We start with an antibody Fv that sits against a DUF2442 domain-containing protein, both of its chains gathered around a glycine-rich loop of that target.

Here is the target: MGKLNIDIVATPVFNNNVCIDLLFEDGTRFYDKDHGIDFDLVIKEGPGGGWPNIDLRGSKEEVRAWLEANEWEDIDWMMEDWEE

And here is the starting design: VH: QVQLVQSGAEVKKPGASVKVSCKASGYTFTDSFTNWMRQAPGQGLEWMGWIYSYDGRTTYADKFQGRVTFTLDTSISTAYMELSRLRSDDTAVYYCARKGEEGKYLGYWGQGTLVTVSS VL: DVVMTQSPLSLPVTLGQPASISCRSSQSPSHRDLRELRHWYLQKPGQSPQLLIYLLSNRFSGVPDRFSGSGSGTDFTLKISRVEAEDVGVYYCMQALQLRLTFGQGTKLEIK

Structure prediction before any mutation:
Amino acid sequence: MGKLNIDIVATPVFNNNVCIDLLFEDGTRFYDKDHGIDFDLVIKEGPGGGWPNIDLRGSKEEVRAWLEANEWEDIDWMMEDWEE
Amino acid sequence: QVQLVQSGAEVKKPGASVKVSCKASGYTFTDSFTNWMRQAPGQGLEWMGWIYSYDGRTTYADKFQGRVTFTLDTSISTAYMELSRLRSDDTAVYYCARKGEEGKYLGYWGQGTLVTVSS
Amino acid sequence: DVVMTQSPLSLPVTLGQPASISCRSSQSPSHRDLRELRHWYLQKPGQSPQLLIYLLSNRFSGVPDRFSGSGSGTDFTLKISRVEAEDVGVYYCMQALQLRLTFGQGTKLEIK
């Protein structure tokens, strides 16, 4: 189990001040197709203005699969920042 | 509406420290960043880092790590930047900047604070 | 670390003519939607920087429609369809990824 920090174009969904999901621009949610991974909201809006920063949590293989399924590029380079 | 007002110009000797203030007036976000930039005479903008008002978290650009400290006084909506062990090449205008309420951009900049370091 | 390279660094322009300023990041964002985290600022002589374009192509409030922004991959561009005297100053691109801000070197626009 480990984590990967990313910026993401999504809107955090809150219940009782706890972030429980992410809403993407196409209307789907993170947990609609999470590939067995979770996320933690690190920052809801970045310091330059704009989109959230999150930690993806799971096995390295599961997080990689999620990135591939969600059209991320340069995944090998991204995974250099993987933290156990 | 929202304005960032910085403290006045300073003249310092090498080896001293300077503390620049940035007071927000209008509306203040408690979960917002204050970014600090500087601009040496005739040079471009250089990001120094940020402080997050919600929890006091900071990030400093590598160049300034160990010499710069950001702090807050949330009771008066003011952020501070302190730069220590000043050198002549720290002569610059220092800016603070914050995001707007809409959250999509860094739209509010202070007027700048000239810090002159001369022997 | 990401480096932002602006071109040209000096831009003399005749009044009424178009101008174009480009910015290139040393690394492509790992997702196409993240190219939106790119902005343009103008610093007029003696003033603080002011926002022109945010999230790649959105004009900030009060910015004339002769300014436009676009981009793809590592490259993004600011265009001025007809340069006016009030457009003089230094233009900066900026990218905010992984919670860090990176500015280009600046492009000084002057009327020749």
């Amino acid at each position: 189990m480990g984590k990967l920090n990313i910026d993401i174009v999504a809107t955090p969904v809150f219940n009782n001040n706890v972030c429980i999901d992410l809403l993407f621009e196409d209307g789907t949610r993170f947990y609609d197709k999470d590939h067995g991974i979770d996320f933690d909201l690190v920052i809801k809006e970045g310091p330059g203005g704009g989109w959230p920063n999150i930690d993806l949590r799971g096995s390295k293989e599961e997080v990689r699969a999620w990135l591939e399924a969600n059209e991320w590029e340069d995944i090998d380079w991204m995974m250099e920042d993987w933290e156990e | 509406q929202v304005q960032l007002v910085q403290s006045g110009a300073e003249v310092k000797k090498p080896g001293a420290s300077v503390k620049v203030s940035c007071k927000a007036s209008g509306y203040t976000f408690t979960d917002s960043f204050t970014n600090w930039m500087r601009q040496a005479p005739g040079q471009g903008l250089e990001w120094m880092g940020w402080i997050y008002s919600y929890d006091g978290r900071t990030t400093y650009a590598d160049k300034f790590q160990g010499r710069v400290t950001f702090t807050l006084d949330t009771s008066i909506s003011t952020a501070y930047m302190e730069l220590s062990r000043l050198r002549s090449d720290d002569t610059a205008v220092y800016y603070c900047a914050r995001k707007g309420e809409e959250g999509k951009y860094l739209g509010y900049w202070g007027q700048g604070t000239l810090v002159t370091v001369s022997s | 670390d990401v480096v932002m390279t602006q071109s040209p660094l000096s831009l003399p322009v005749t009044l009424g003519q178009p101008a174009s300023i480009s910015c290139r990041s040393s690394q492509s964002p790992s997702h196409r939607d993240l190219r939106e985290l790119r902005h343009w600022y103008l610093q007029k002589p003696g003033q603080s920087p002011q926002l022109l374009i945010y999230l790649l192509s959105n004009r900030f409030s009060g910015v004339p429609d002769r300014f436009s922004g676009s981009g793809s991959g590592t490259d993004f561009t600011l265009k001025i369809s007809r340069v006016e005297a009030e457009d003089v100053g230094v233009y900066y691109c900026m990218q905010a990824l992984q919670l860090r801000l990176t500015f280009g070197q600046g492009t000084k626009l002057e009327i020749k």

Every structure and binding effect I describe comes from computational prediction, with no laboratory measurement behind it. Binder residues carry H: for the heavy chain or L: for the light, target residues carry no prefix, and numbering runs sequentially along each chain.

Target Pro47 is surrounded by H:Phe33, H:Asn35, H:Trp50 and L:Leu99, and H:Lys99 forms a salt bridge with Glu45. CDR-L1 spreads over a second patch, where L:Arg32 pairs with Glu71 and L:Ser30, L:His31 and L:Leu34 lie against Trp72.

Trial 1 combines L:E36R and L:A96I, and the variant shows improved predicted binding. In CDR-L1, L:Glu36 only grazes Trp51, whereas arginine forms a salt bridge with Glu25, a sensible charge reversal against an acidic target. In CDR-L3, isoleucine rests on Gly48, which alanine hardly reaches. CDR-H3 also gains contact with Gly49, though H:Tyr52 leaves Ile43. Either substitution could be responsible, and both enter the running best.

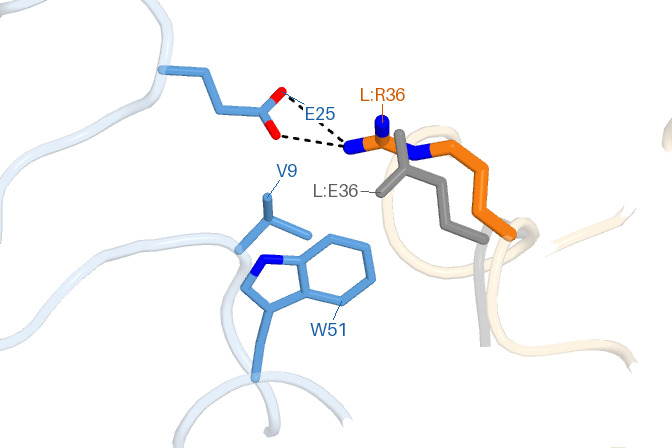
L:E36R is shown beside Val9, Glu25 and Trp51, with the old side chain gray, the new one orange and target residues blue. In every panel, a dashed line is a polar contact in that particular model; the text goes by what most predictions agree on, which may be fewer bonds.

Trial 2 tests H:K104P, and the computed verdict is inconsequential. This CDR-H3 lysine pairs with Glu45, hydrogen-bonds to the Gly50 backbone and lies along Gly49 to Trp51. Proline keeps only the packing on Gly49 and Gly50, which suggests that the lysine's polar contacts bring little net benefit. The running best stays as it is.

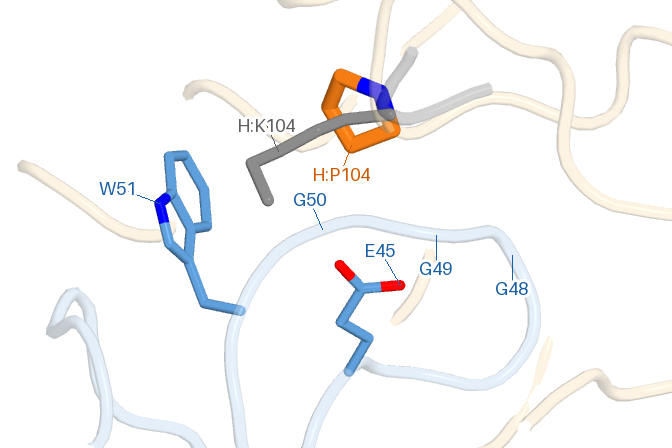
H:K104P is shown with Glu45 and the stretch from Gly48 to Trp51.

In trial 3, the predicted effect of H:Y105G on binding is positive. The CDR-H3 tyrosine merely brushes Gly48 and Gly49, while glycine makes a backbone-to-backbone hydrogen bond with Gly48. Removing the ring plausibly lets the two main chains settle together, although H:Asn35 loses its bond to Pro47. We carry the glycine forward.

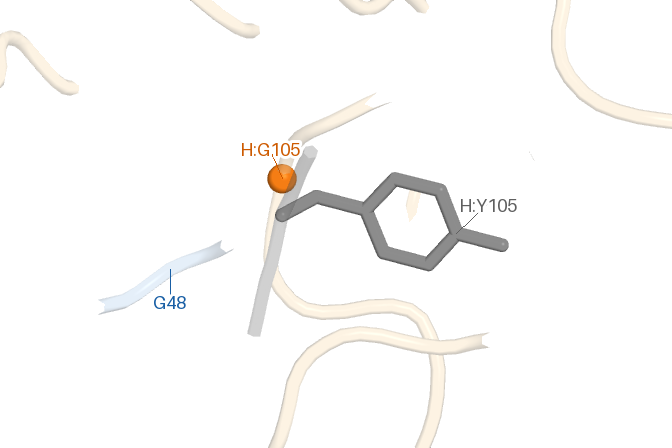
H:Y105G appears next to Gly48.

In trial 4, binding after L:L37Y is expected to be about the same. Both side chains lie against Gly50 and Trp51 from CDR-L1, and tyrosine adds hydrogen bonds to their backbone. Those bonds may only repay the cost of taking polar groups out of water. We keep the leucine.

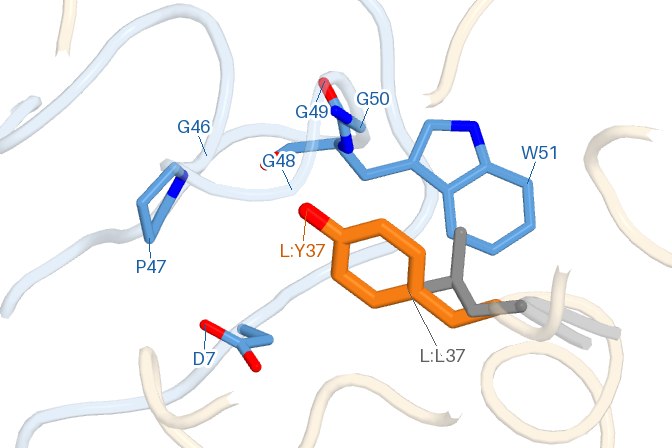
L:L37Y is drawn with Asp7 and the loop from Gly46 to Trp51.

Trial 5 pairs H:L106I with L:R32W, and this variant shows reduced binding in the prediction. The CDR-H3 isoleucine meets Gly48 more fully than leucine does, but neighbouring H:Gly105 loses its bond to that residue. In CDR-L1, tryptophan replaces the salt bridge to Glu71 with a hydrogen bond. Either loss could matter, and neither substitution is kept.

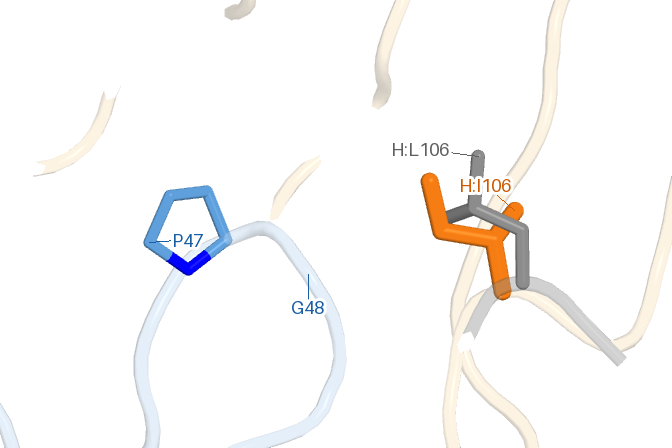
H:L106I is shown beside Pro47 and Gly48.

Trial 6 brings H:F33K and L:L55P, and the modelled verdict is strongly detrimental. In the running best, H:Phe33 of CDR-H1 covers Ile43, Gly46 and Pro47, and L:Leu55 of CDR-L2 touches Trp51. The variant cannot be placed reliably on the target, so we have no new contacts to read. A charge on a nonpolar patch or a proline distorting its loop might each do harm. Both are dropped.

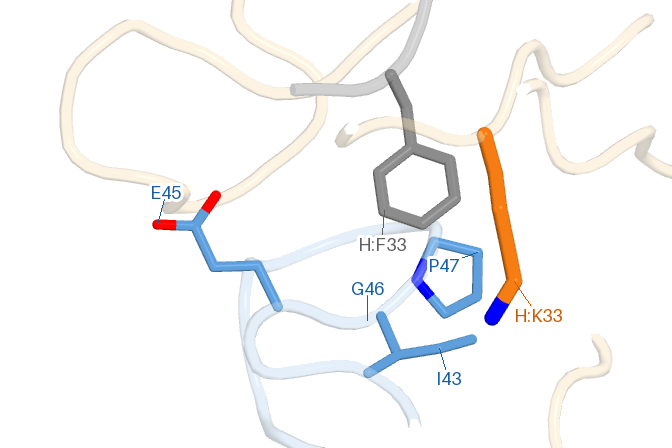
H:F33K appears with Ile43, Glu45, Gly46 and Pro47.

In trial 7, the predicted effect of L:L37W with L:L99R is about neutral. Tryptophan extends the leucine's footprint to Asp7, Gly46 and Gly49, bonding to the Gly49 backbone. In CDR-L3, arginine gives up Ile43 but keeps Pro47 and Asn53, adding a hydrogen bond to Asn5 and a salt bridge with Asp7. Gains and losses may cancel, and the running best stands.

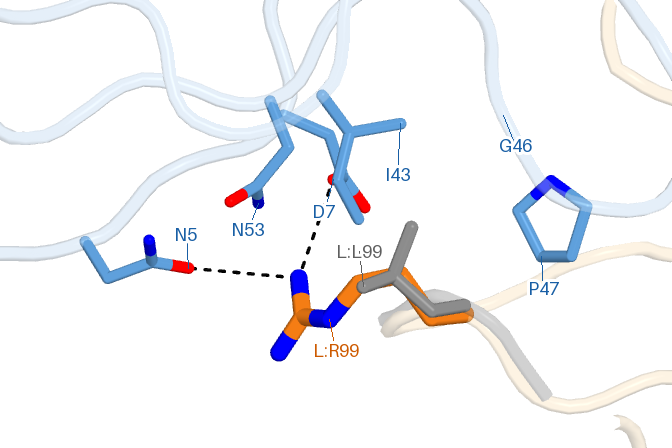
L:L99R is drawn among Asn5, Asp7, Ile43, Pro47 and Asn53.

In trial 8, predicted binding after L:H31N is weaker. Histidine leans on Trp72 and hydrogen-bonds to the Asn70 backbone, while asparagine retains only the Trp72 contact. The shorter side chain probably cannot do both jobs at once, so histidine stays.

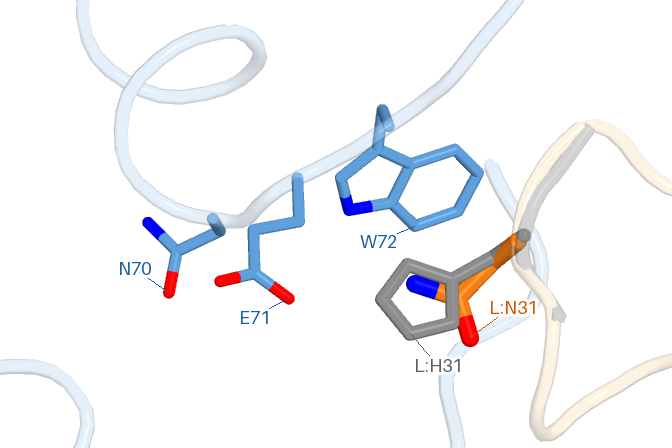
L:H31N is shown with Asn70, Glu71 and Trp72.

Trial 9 combines L:R32N and L:I96L, and the variant shows reduced computed binding. Asparagine gives up arginine's salt bridge to Glu71 and finds no lasting partner. Leucine touches Pro47 where isoleucine touches Gly48, and L:Leu55 comes away from Trp51. Both variants lacking L:Arg32 have now fared worse, which hints that its charge matters, but each has a second substitution. We keep neither change.

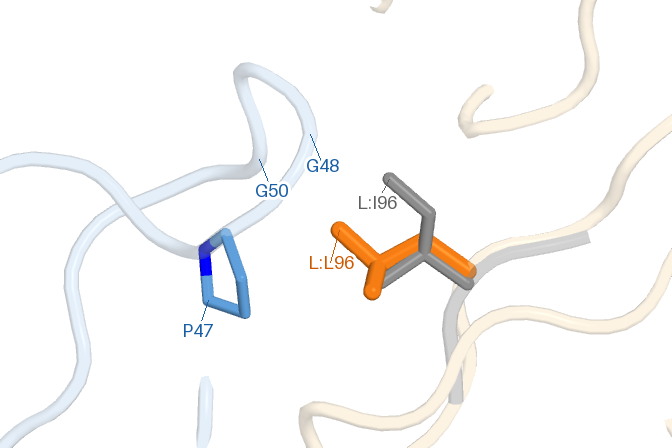
L:I96L appears beside Pro47, Gly48 and Gly50.

Trial 10 puts H:K104P together with L:S30G, and the predicted verdict is beneficial. Proline again surrenders the Glu45 salt bridge and lies on Gly49 and Gly50. Glycine sheds serine's contacts with Trp72 and Met78 but preserves the backbone bond to Glu73. Elsewhere, H:Asn35 regains its bond to Pro47 and H:Trp50 reaches Ile43, so the whole binder may seat better. Proline alone was neutral, but that was before H:Y105G, so we cannot assign the credit. Both join the running best.

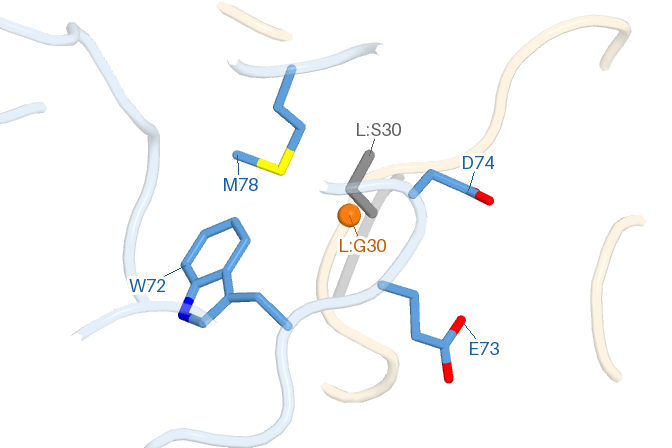
L:S30G is drawn with Trp72, Glu73, Asp74 and Met78.

In trial 11, the modelled effect of L:L34I with L:R36K is strongly negative. Isoleucine holds on to Asp7, Ile8 and Val9 but trades Trp72 for Trp51. Lysine keeps neither arginine's salt bridge to Glu25 nor its contact with Trp51, and L:His31 loses its bond to Asn70. These conservative swaps suggest that shape and reach matter in CDR-L1 even when charge is preserved. Both are set aside.

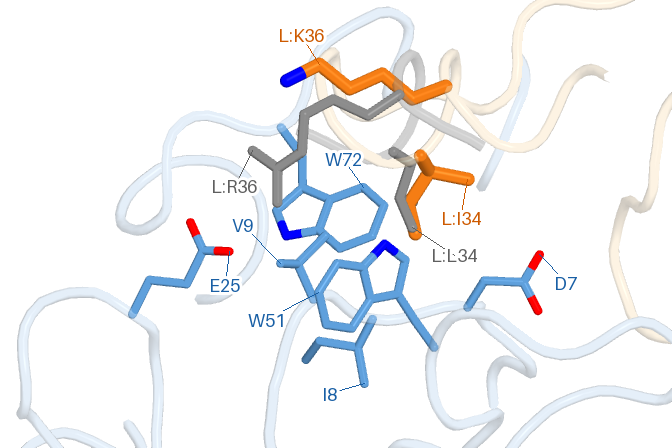
L:L34I and L:R36K are shown with Asp7, Ile8, Val9, Glu25, Trp51 and Trp72.

In trial 12, binding after L:G30Y is predicted to be weaker. Tyrosine keeps glycine's backbone bond to Glu73 and adds packing against Trp72, Asp74, Trp77 and Met78. The contacts do not explain this result, and glycine remains.

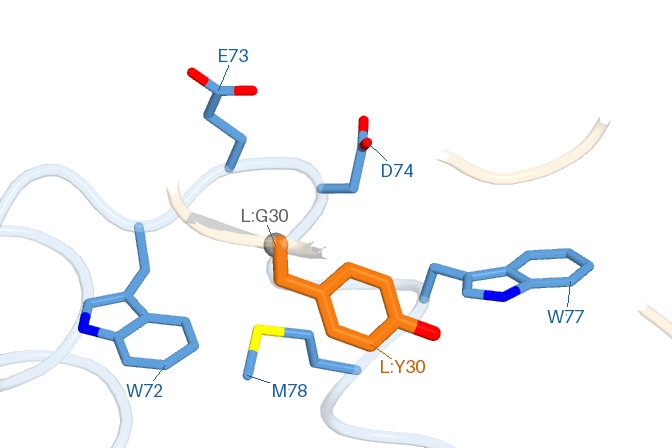
L:G30Y appears with Trp72, Glu73, Asp74, Trp77 and Met78.

Trial 13 makes H:F33I and H:R57Q, and the variant shows greatly reduced predicted binding. Isoleucine still meets Ile43 and Pro47 but misses Gly46, which the phenyl ring covers. In CDR-H2, arginine bonds to the Val42 backbone and lies along Ile43, whereas glutamine only skims Val42. L:Leu99 also loses Ile43, so a looser hold around that residue is a likely cause. The running best is unchanged.

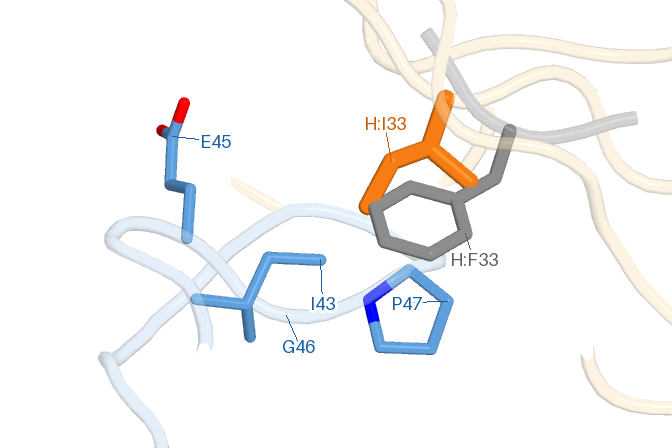
H:F33I is drawn beside Ile43, Glu45, Gly46 and Pro47.

Trial 14 tests L:L37I with L:L99I, and the computed verdict is severely detrimental. Each isoleucine keeps its leucine's partners: Trp51 for the first, and Ile43, Pro47 and Asn53 for the second. Around them, H:Arg57 loses Ile43, L:Leu34 loses Ile8 and L:Arg36 loses Trp51, while polar contacts form with Glu45 and Asp74. Branching nearer the backbone may disturb the surrounding fit, though the direct contacts offer no explanation. Both leucines stay.

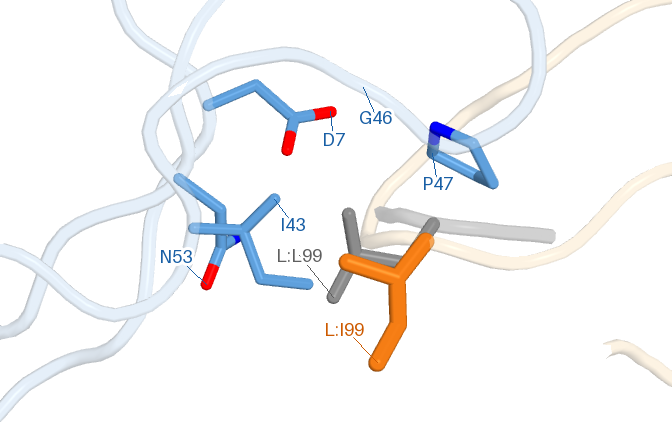
L:L99I is shown among Asp7, Ile43, Gly46, Pro47 and Asn53.

In trial 15, the expected effect of L:G30L with L:I96E is roughly neutral. Leucine keeps the Glu73 backbone bond and adds contact with Trp72, Trp77 and Met78. Glutamate retains isoleucine's contacts with Pro47 and Gly48, reaches Gly46 and bonds to the backbone of Gly48 and Gly50. Some packing on Ile8 and Trp51 disappears elsewhere, perhaps offsetting the gains. Neither substitution goes forward.

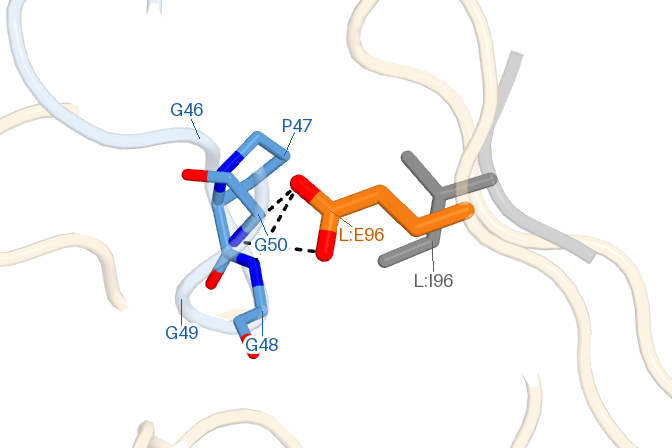
L:I96E appears along the loop from Gly46 to Gly50.

In trial 16, modelled binding after H:K99N and H:P104R is much weaker. Lysine spans Glu45, Gly48 and Gly49, but asparagine reaches only Gly48. Arginine abandons proline's place on Gly49 and Gly50 and scarcely meets Gly48. H:Asn35 also loses its bond to Pro47, so the heavy chain appears to be releasing the glycine-rich loop. We discard both.

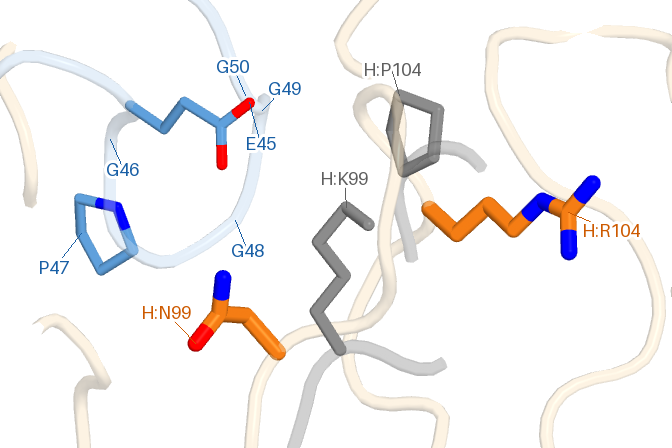
H:K99N and H:P104R are drawn with the stretch from Glu45 to Gly50.

In trial 17, the L:I96Y variant shows sharply reduced predicted binding. Tyrosine still touches Pro47 and Gly48 and adds packing and a hydrogen bond at Asp7, but L:Leu101 loses Pro47. Since the slimmer glutamate is tolerated here in its pairing, I suspect the rigid ring crowds the site. Isoleucine is retained.

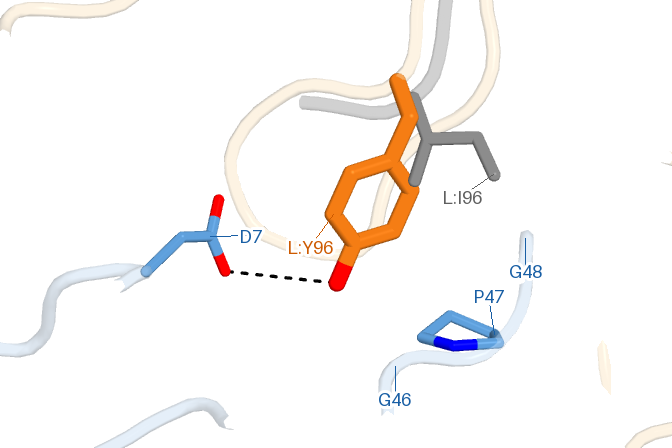
L:I96Y is shown with Asp7, Gly46, Pro47 and Gly48.

Trial 18 combines L:Q98N and L:L99G, and the predicted verdict is heavily detrimental. Beforehand, glutamine hydrogen-bonds with Asn5 and Asp7 on a target strand, and leucine rests against Ile43, Pro47 and Asn53. Afterwards, no trustworthy arrangement of the complex emerges. Shortening one side chain and deleting its neighbour may unseat CDR-L3, though we cannot separate their effects. Neither is adopted.

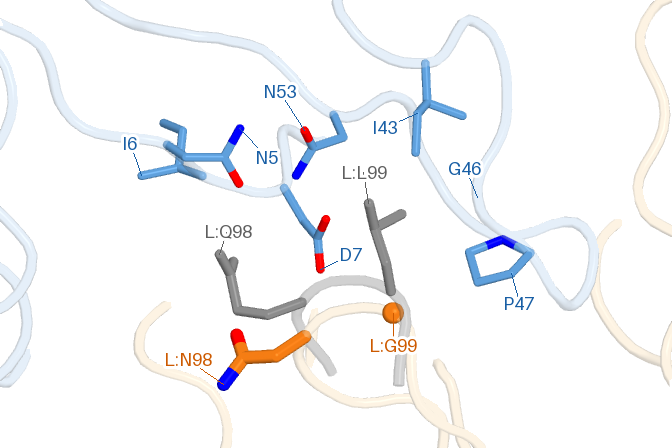
L:Q98N and L:L99G appear with Asn5, Asp7, Ile43, Pro47 and Asn53.

The best design overall is therefore that of trial 10, carrying L:E36R, L:A96I, H:Y105G, H:K104P and L:S30G. Its predicted binding is far better than that of the start, and its modelled interface is moderately confident.

Here is its sequence: VH: QVQLVQSGAEVKKPGASVKVSCKASGYTFTDSFTNWMRQAPGQGLEWMGWIYSYDGRTTYADKFQGRVTFTLDTSISTAYMELSRLRSDDTAVYYCARKGEEGPGLGYWGQGTLVTVSS VL: DVVMTQSPLSLPVTLGQPASISCRSSQSPGHRDLRRLRHWYLQKPGQSPQLLIYLLSNRFSGVPDRFSGSGSGTDFTLKISRVEAEDVGVYYCMQILQLRLTFGQGTKLEIK

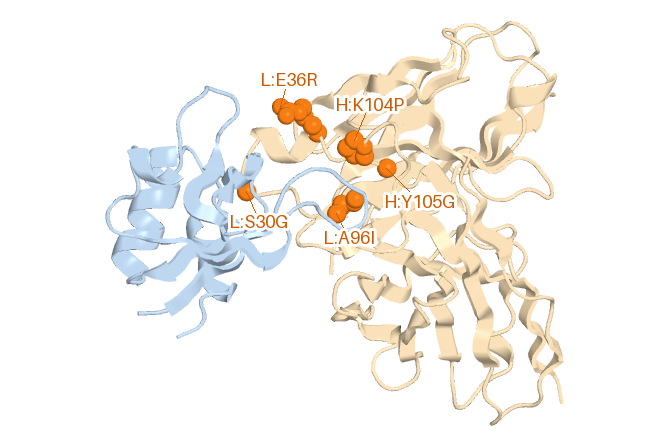
The whole final complex is shown with the target pale blue, the binder pale orange and the side chains that differ from the start as orange spheres.

So what does this target want? The predictions favor a close fit around Ile43 and the loop from Gly46 to Trp51. That means aromatic rings at H:Phe33 and H:Trp50, aliphatic packing from L:Leu37, L:Leu55, L:Ile96 and L:Leu99, and long side chains at H:Arg57 and H:Lys99. Compact H:Pro104 fits alongside, and H:Gly105 allows backbone to meet backbone.

Around that core, they favor L:Arg32 and L:Arg36 facing Glu71 and Glu25, L:His31 bridging Asn70 and Trp72, L:Leu34 lying between Val9 and Trp72, and L:Gln98 bonding to the strand at Asn5 and Asp7. Many of these preferences rest on paired substitutions or on contacts alone, so hold them loosely. The predictions argue against tyrosine in place of L:Gly30, L:Ile96 or H:Gly105, against shortening the polar anchors, and against assuming that isoleucine can stand in for leucine, or lysine for arginine. Above all, they favor side chains that leave their neighbours' fit intact over ones that simply touch more of the target.